The site on the bacterial addiction module toxin RelE posed a problem of mixed chemistry. Its largely helical face set hydrophobic side chains among glutamates, lysines and arginines, so a binder had to cover nonpolar surface without stranding charges away from water.

Target sequence: MAYTVEFLKTAEEELAKLPKEAQRQIIKKVEVLRNDPRPPVAKQLKSAEKFLRLRVGDYRVIYLVEGKHLVVLVVSIGDRKDIYDRLEELSSRVKKWRHTKA

Starting nanobody: EVQLLESGGGLVQAGDSLRLSCAASGRSFSFYSMGWFRQAPGKEREFVAAIRWSDGSTYYADSVKGRFTISRDNAKNTVYLQMNSLKPEDTAIYYCAAILVGPRDFPRDPSDYDYWGQGTQVTVSS

Predicted structure:
């Protein structure tokens, strides 16, 4: 079963700012999620939205699996030092995204 | 590595239509913004049209707006340029180009693009 990968607009902006090699590595890992949305290397975070995290070098990709629409939503991409401080903000962004799907 | 191959060029009369194709290979281009550029003899390569990777939004040079349509088929890894109401001024070599992700404002400068096809000749006679 294949999932569609979507990016929040803010996550798209975050990806576009990264060096080209980092972009390539992140996209390589994210494409795997189309067919394996919860790989063993992904960590579920303690958050209301049940975010998952992939490590890609110095970066972290925060995403969630929206099973009823078969969507993997990339919520944020950031440096490993800073990404976890924003989980409440990311939850708010996901709630806005869900309203656009309703 | 992404490789791009254009096809569909040829010699046509003013007012005719042509459809160019750009087949991408090497990996999925679903994360690539794609563009078409053209170059007439003795002129600089100029932007024609582009399509964004994320939402499929499109942008056109003023000289082709309303006549040309860019589209993509991710299942076939192919980008198209439908060219209607062709004019002699559209005569050029047409190039397909790709950039991974790309900046938020749509890149219109040839130097923004990482990959280029070899080009296909379009000649429009009066």

Structures and outcomes alike were computed, so every effect on binding is a plausible estimate rather than a measurement. Numbering runs sequentially along each chain, not by an antibody scheme. Each trial made swaps in the running best, initially the starting nanobody.

## Trial 1: Positions 31 and 54

With F31→V in CDR1 and S54→N in CDR2, the design came out far behind in the prediction. The binder's F31 had covered target F7, I27, V30 and E31, while S54 had hydrogen-bonded to target E12. No reliable pose emerged, but valine probably covered too little of that patch.

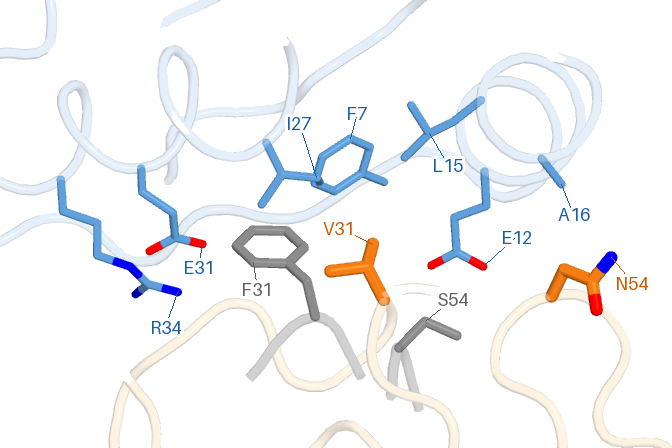
F31→V and S54→N near target F7, E12 and I27, with old side chains gray, new ones orange and target residues blue. Throughout, dashed lines are the polar contacts of just the one model drawn; only those that persist from model to model count as bonds in the text.

## Trial 2: Positions 30 and 101

The swaps S30→R in CDR1 and V101→F in CDR3 made the modelled interface deteriorate sharply. S30 had only grazed target E31 and R34, whereas V101 had nestled against L15, A16 and Q23. Phenylalanine may have been too bulky there, though the pose was uncertain.

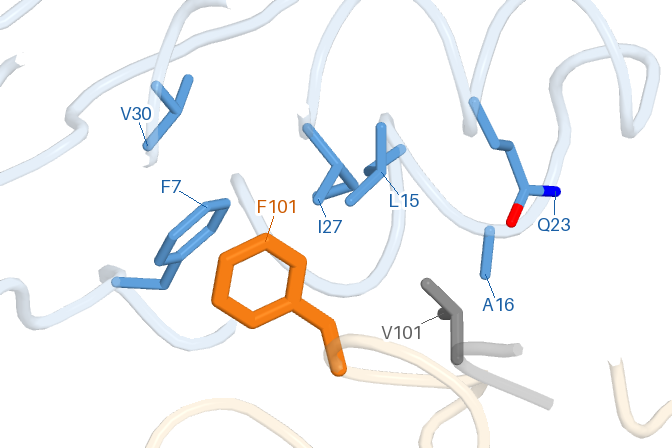
V101→F beside target L15, A16 and Q23.

## Trial 3: Positions 30 and 100

Pairing S30→T with L100→K in CDR3 left the design far behind in the prediction, without a dependable pose. L100 had rested against target Q23 and R24, so lysine plausibly brought like charges together.

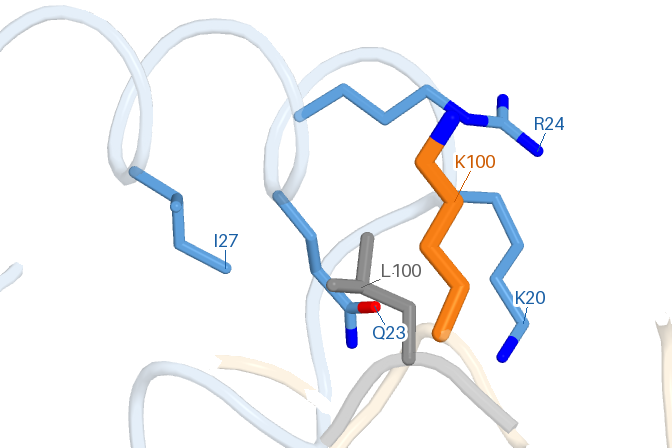
L100→K, overlaid on the earlier pose, near target Q23 and R24.

## Trial 4: Positions 31 and 114

After F31→M and D114→F, the modelled interface deteriorated greatly and the binder's placement became uncertain. The swaps removed both the ring beside target F7 and CDR3's salt bridge to target K20, and either loss could have been responsible.

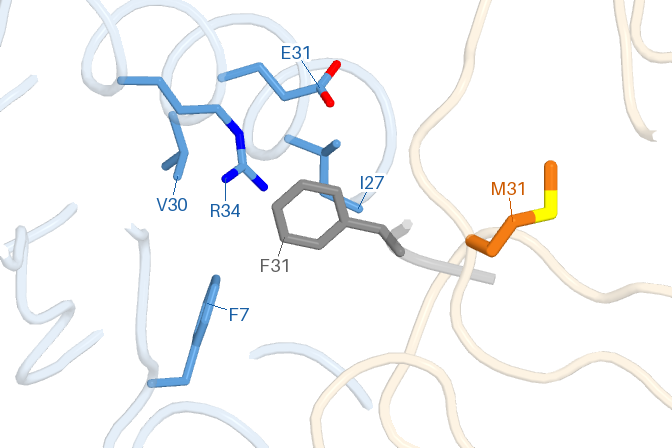
F31→M, overlaid on the earlier pose, near target F7, I27 and V30.

## Trial 5: Positions 54 and 100

S54→N with L100→W came out far behind in the prediction and gave no trustworthy pose. Both side chains grew, perhaps disturbing the hydrogen bond to target E12 or crowding target Q23 and R24.

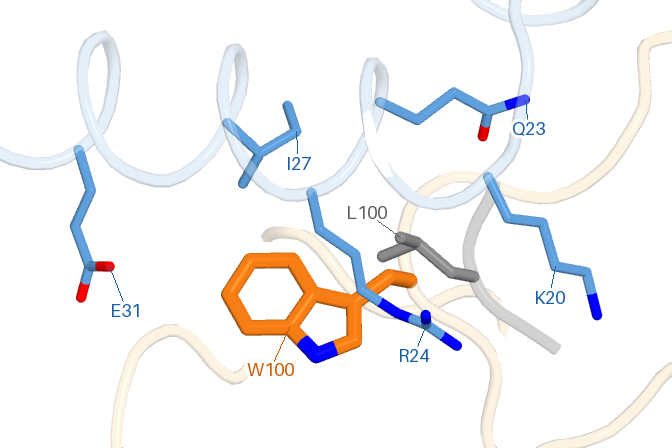
L100→W beside target Q23, R24 and I27.

## Trial 6: Positions 28 and 31

Two CDR1 swaps, S28→V and F31→W, caused a large deterioration of the modelled interface. S28 had just brushed target E31, at the edge of the patch under the binder's F31. Without a settled pose, the contacts could not say which swap was at fault.

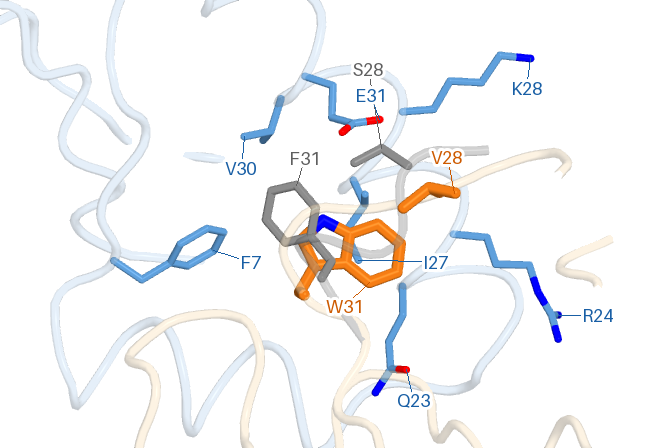
F31→W and S28→V, overlaid on the earlier pose, near target F7, I27 and E31.

## Trial 7: Positions 100 and 102

The design carrying L100→W and G102→Y fell far behind in the prediction and could not be placed reliably. G102 had made only glancing contact with target A16. Two large rings may have crowded the helix, or CDR3 may have needed glycine's flexibility.

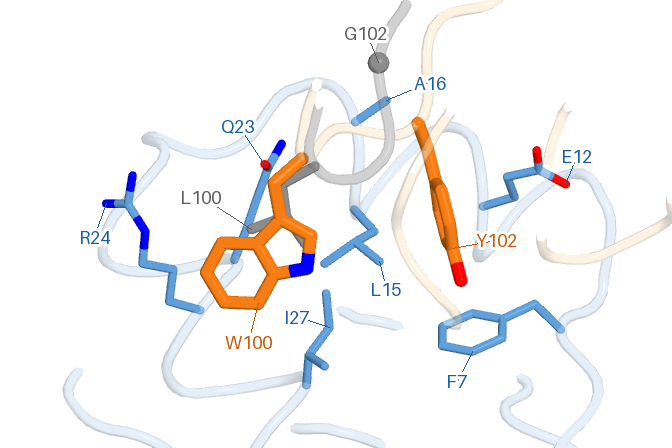
L100→W and G102→Y, overlaid on the earlier pose, near target A16, Q23 and R24.

## Trial 8: Position 101

V101→I came out about level in the prediction and was not kept. Isoleucine preserved the contacts with target L15, A16 and Q23, and with one more carbon also reached I27. Meanwhile the binder's R104 lost its packing against target E13, possibly cancelling the gain.

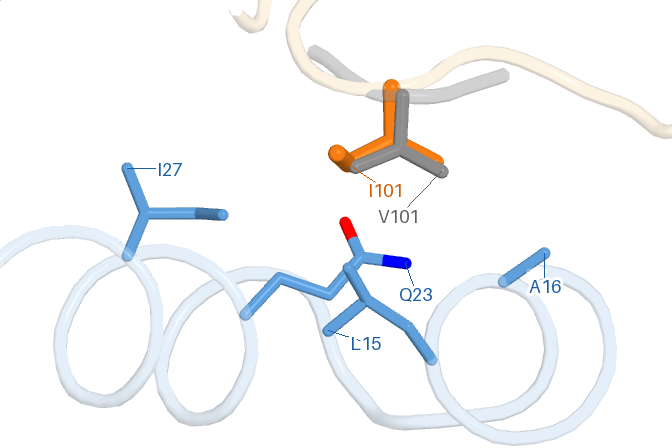
V101→I among target L15, A16, Q23 and I27.

## Trial 9: Positions 55 and 100

With D55→N in CDR2 and L100→T, the modelled interface deteriorated severely, leaving no clear pose. D55 had made no consistent target contact, so suspicion fell on threonine, shorter and more polar than the leucine that had lain against target Q23 and R24.

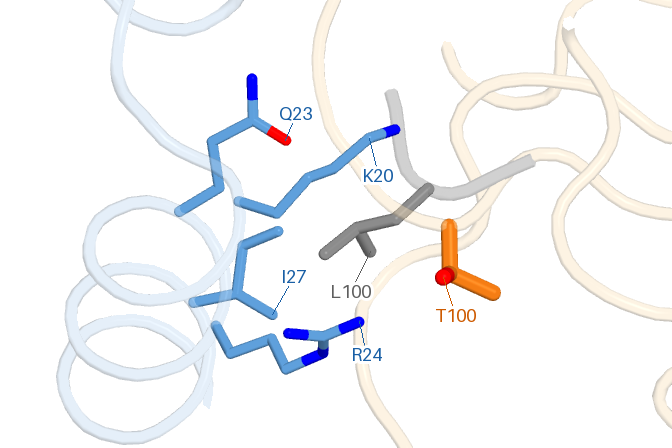
L100→T, overlaid on the earlier pose, near target Q23 and R24.

## Trial 10: Position 31

F31→N alone put the design far behind in the prediction. Although the pose was unresolved, a small polar amide was presumably a poor substitute for a ring that had shielded target F7, I27 and V30 from water.

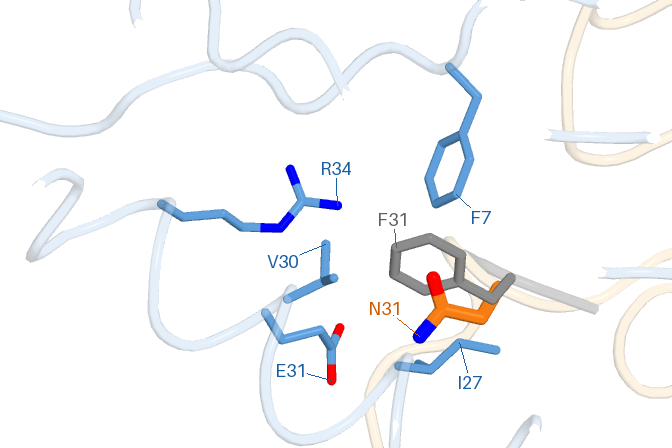
F31→N, overlaid on the earlier pose, near target F7, I27 and V30.

## Trial 11: Position 100

Under the single swap L100→R, the modelled interface deteriorated steeply and lost its defined pose. Leucine could lie along target R24 at no electrostatic cost, whereas a second arginine was probably repelled.

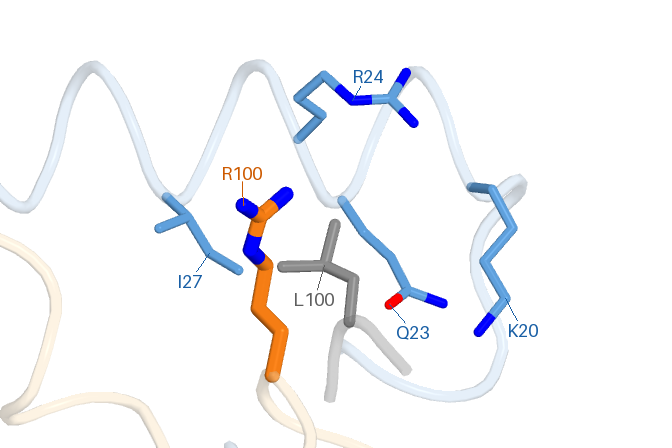
L100→R beside target K20, Q23 and R24.

## Trial 12: Positions 31 and 104

F31→W together with R104→L in CDR3 came out ahead in the prediction and became the running best. W31 retained the packing against target F7, I27, V30 and E31 and added a hydrogen bond to E31; tryptophan's ring carries an NH donor that phenylalanine's lacks. R104 had formed a salt bridge with target E13 but sat near the positive K9. Leucine gave up both attraction and repulsion, settling against target E13 and A16, although the binder's R52 now approached K9.

Neither swap was isolated. Since W31 had also appeared in trial 6, either V28 had been harmful there or tryptophan depended on its partner here.

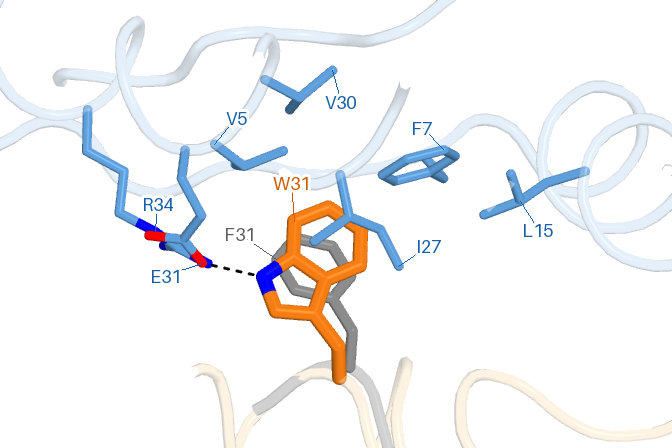
F31→W among target F7, I27, V30 and E31.

## Trial 13: Positions 104 and 114

L104→F and D114→E sent the design far behind the new running best in the prediction, with no credible pose. A rigid ring may have fitted poorly against target E13 and A16. Glutamate kept the charge, but its extra length could have upset the salt bridge to target K20.

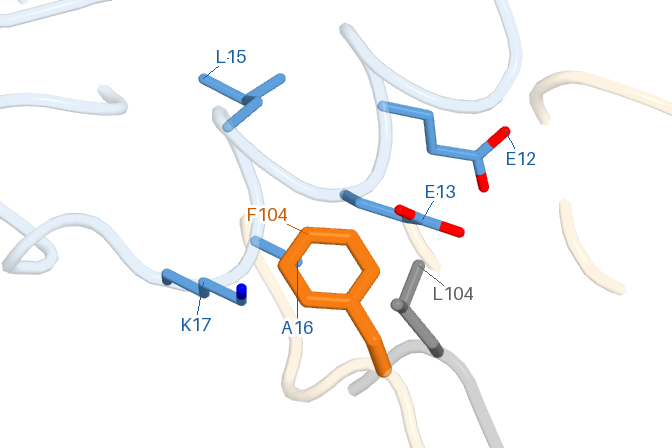
L104→F, overlaid on the earlier pose, near target E13, A16 and K17.

## Trial 14: Positions 28 and 55

With S28→H and D55→R, the modelled interface improved, and both swaps were carried forward. Histidine leaned on target I27, which serine had hardly reached. Where aspartate had lacked a steady partner, R55 lay against target K9 and E12, formed a salt bridge with E12 and hydrogen-bonded to the backbone of F7. The binder's R52 also ceased to sit near target K9. Arginine's richer contacts suggested the larger contribution, but the pair was tested together.

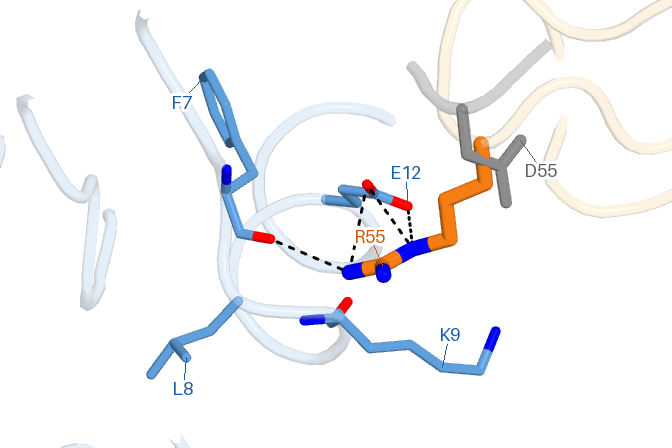
D55→R beside target F7, L8, K9 and E12.

## Trial 15: Positions 54 and 100

Combining S54→N with L100→N left the design far behind in the prediction, its pose in doubt. In the running best, L100 now touched target R24 and I27, surface that an amide probably suited less well. Serine's hydrogen bond to target E12 was also at stake.

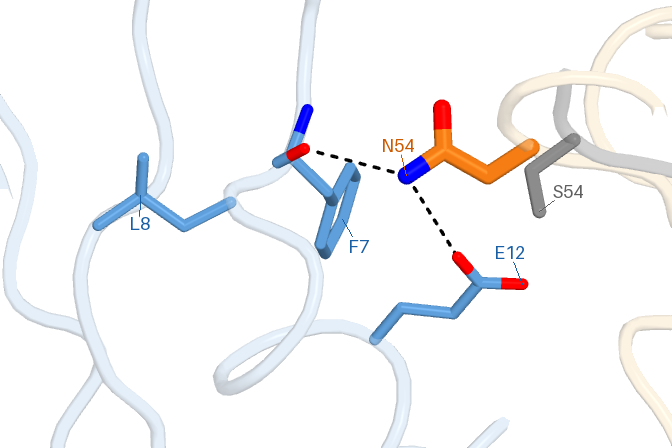
S54→N beside target F7, L8 and E12.

## Trial 16: Positions 100 and 102

L100→F with G102→L made the modelled interface deteriorate greatly. F100 still met target R24 and I27, and L102, like glycine, only skimmed A16. Elsewhere the binder's L104 gained target K17, but H28, W31 and V101 lost their packing against target I27, V30 and A16, respectively. The added bulk seemed to have unseated neighbouring contacts.

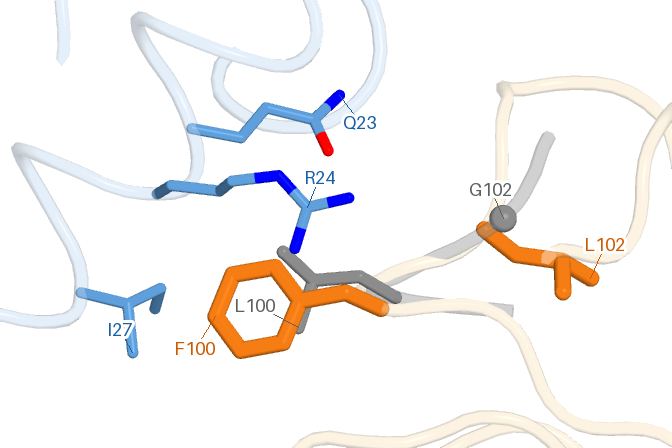
L100→F and G102→L with target Q23, R24 and I27.

## Trial 17: Position 55

R55→N on its own came out far behind in the prediction and yielded no firm pose. Asparagine lacked the charge to pair with target E12 and probably the reach to find the F7 backbone, supporting a substantial role for arginine.

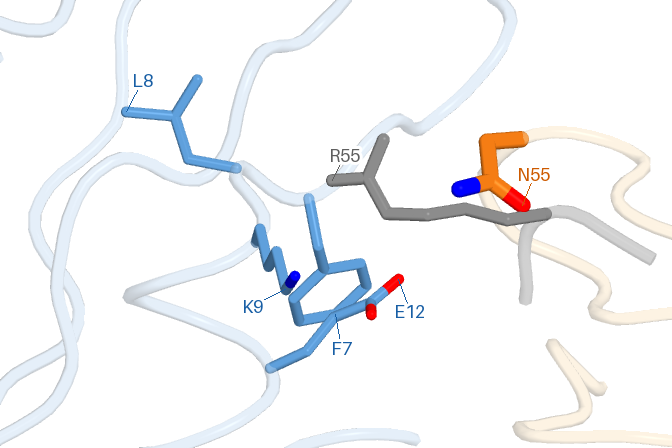
R55→N beside target F7, K9 and E12.

## Trial 18: Position 101

When V101→I was tried again, the modelled interface improved and the swap was kept. As in trial 8, isoleucine added target I27 to L15, A16 and Q23. This time no packing was lost, and the binder's L104 gained contact with target K17. The value of the extra carbon apparently depended on the swaps adopted in between.

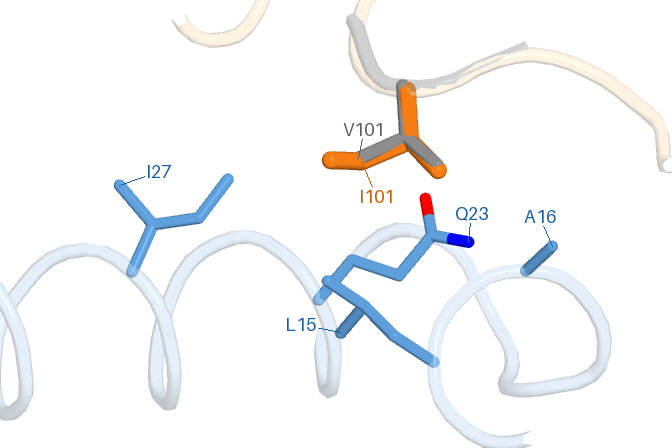
V101→I among target L15, A16, Q23 and I27.

## What the site favored

The overall best design carried S28→H, F31→W, D55→R, V101→I and R104→L. It came out far ahead of the start in the prediction, with a confidently modelled interface.

Final sequence: EVQLLESGGGLVQAGDSLRLSCAASGRHFSWYSMGWFRQAPGKEREFVAAIRWSRGSTYYADSVKGRFTISRDNAKNTVYLQMNSLKPEDTAIYYCAAILIGPLDFPRDPSDYDYWGQGTQVTVSS

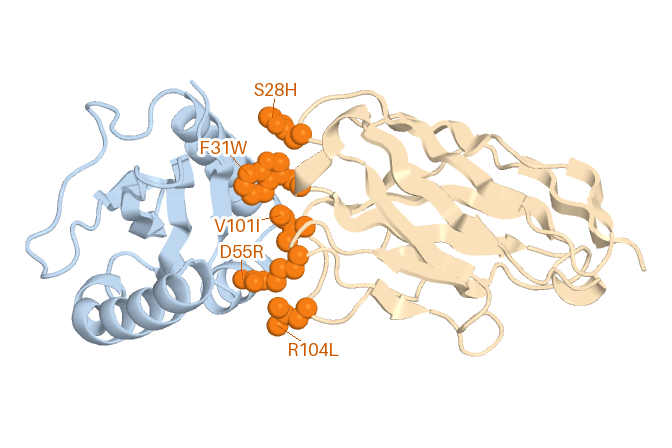
The final complex, with the target pale blue, the binder pale orange and side chains that differ from the start as orange spheres.

The predictions favored a closely fitted, mostly nonpolar centre, with the binder's H28, W31, L100 and I101 converging on target I27. Position 31 suited a large aromatic ring, while 100, 101 and 104 suited branched aliphatic side chains. Polar partners surrounded this centre: S54 and the long, positive R55 met target E12, and D114 met target K20. S54 and D114 were only changed alongside other residues, so the case for keeping them was less direct.

The predictions disfavored smaller side chains at 31, a short neutral replacement for R55, and every design that replaced L100, although only arginine was tested there alone. Designs with new aromatic rings in CDR3 also fell far behind, always in paired swaps. Against this helix, the modelled interface favored modest aliphatic growth over added rings.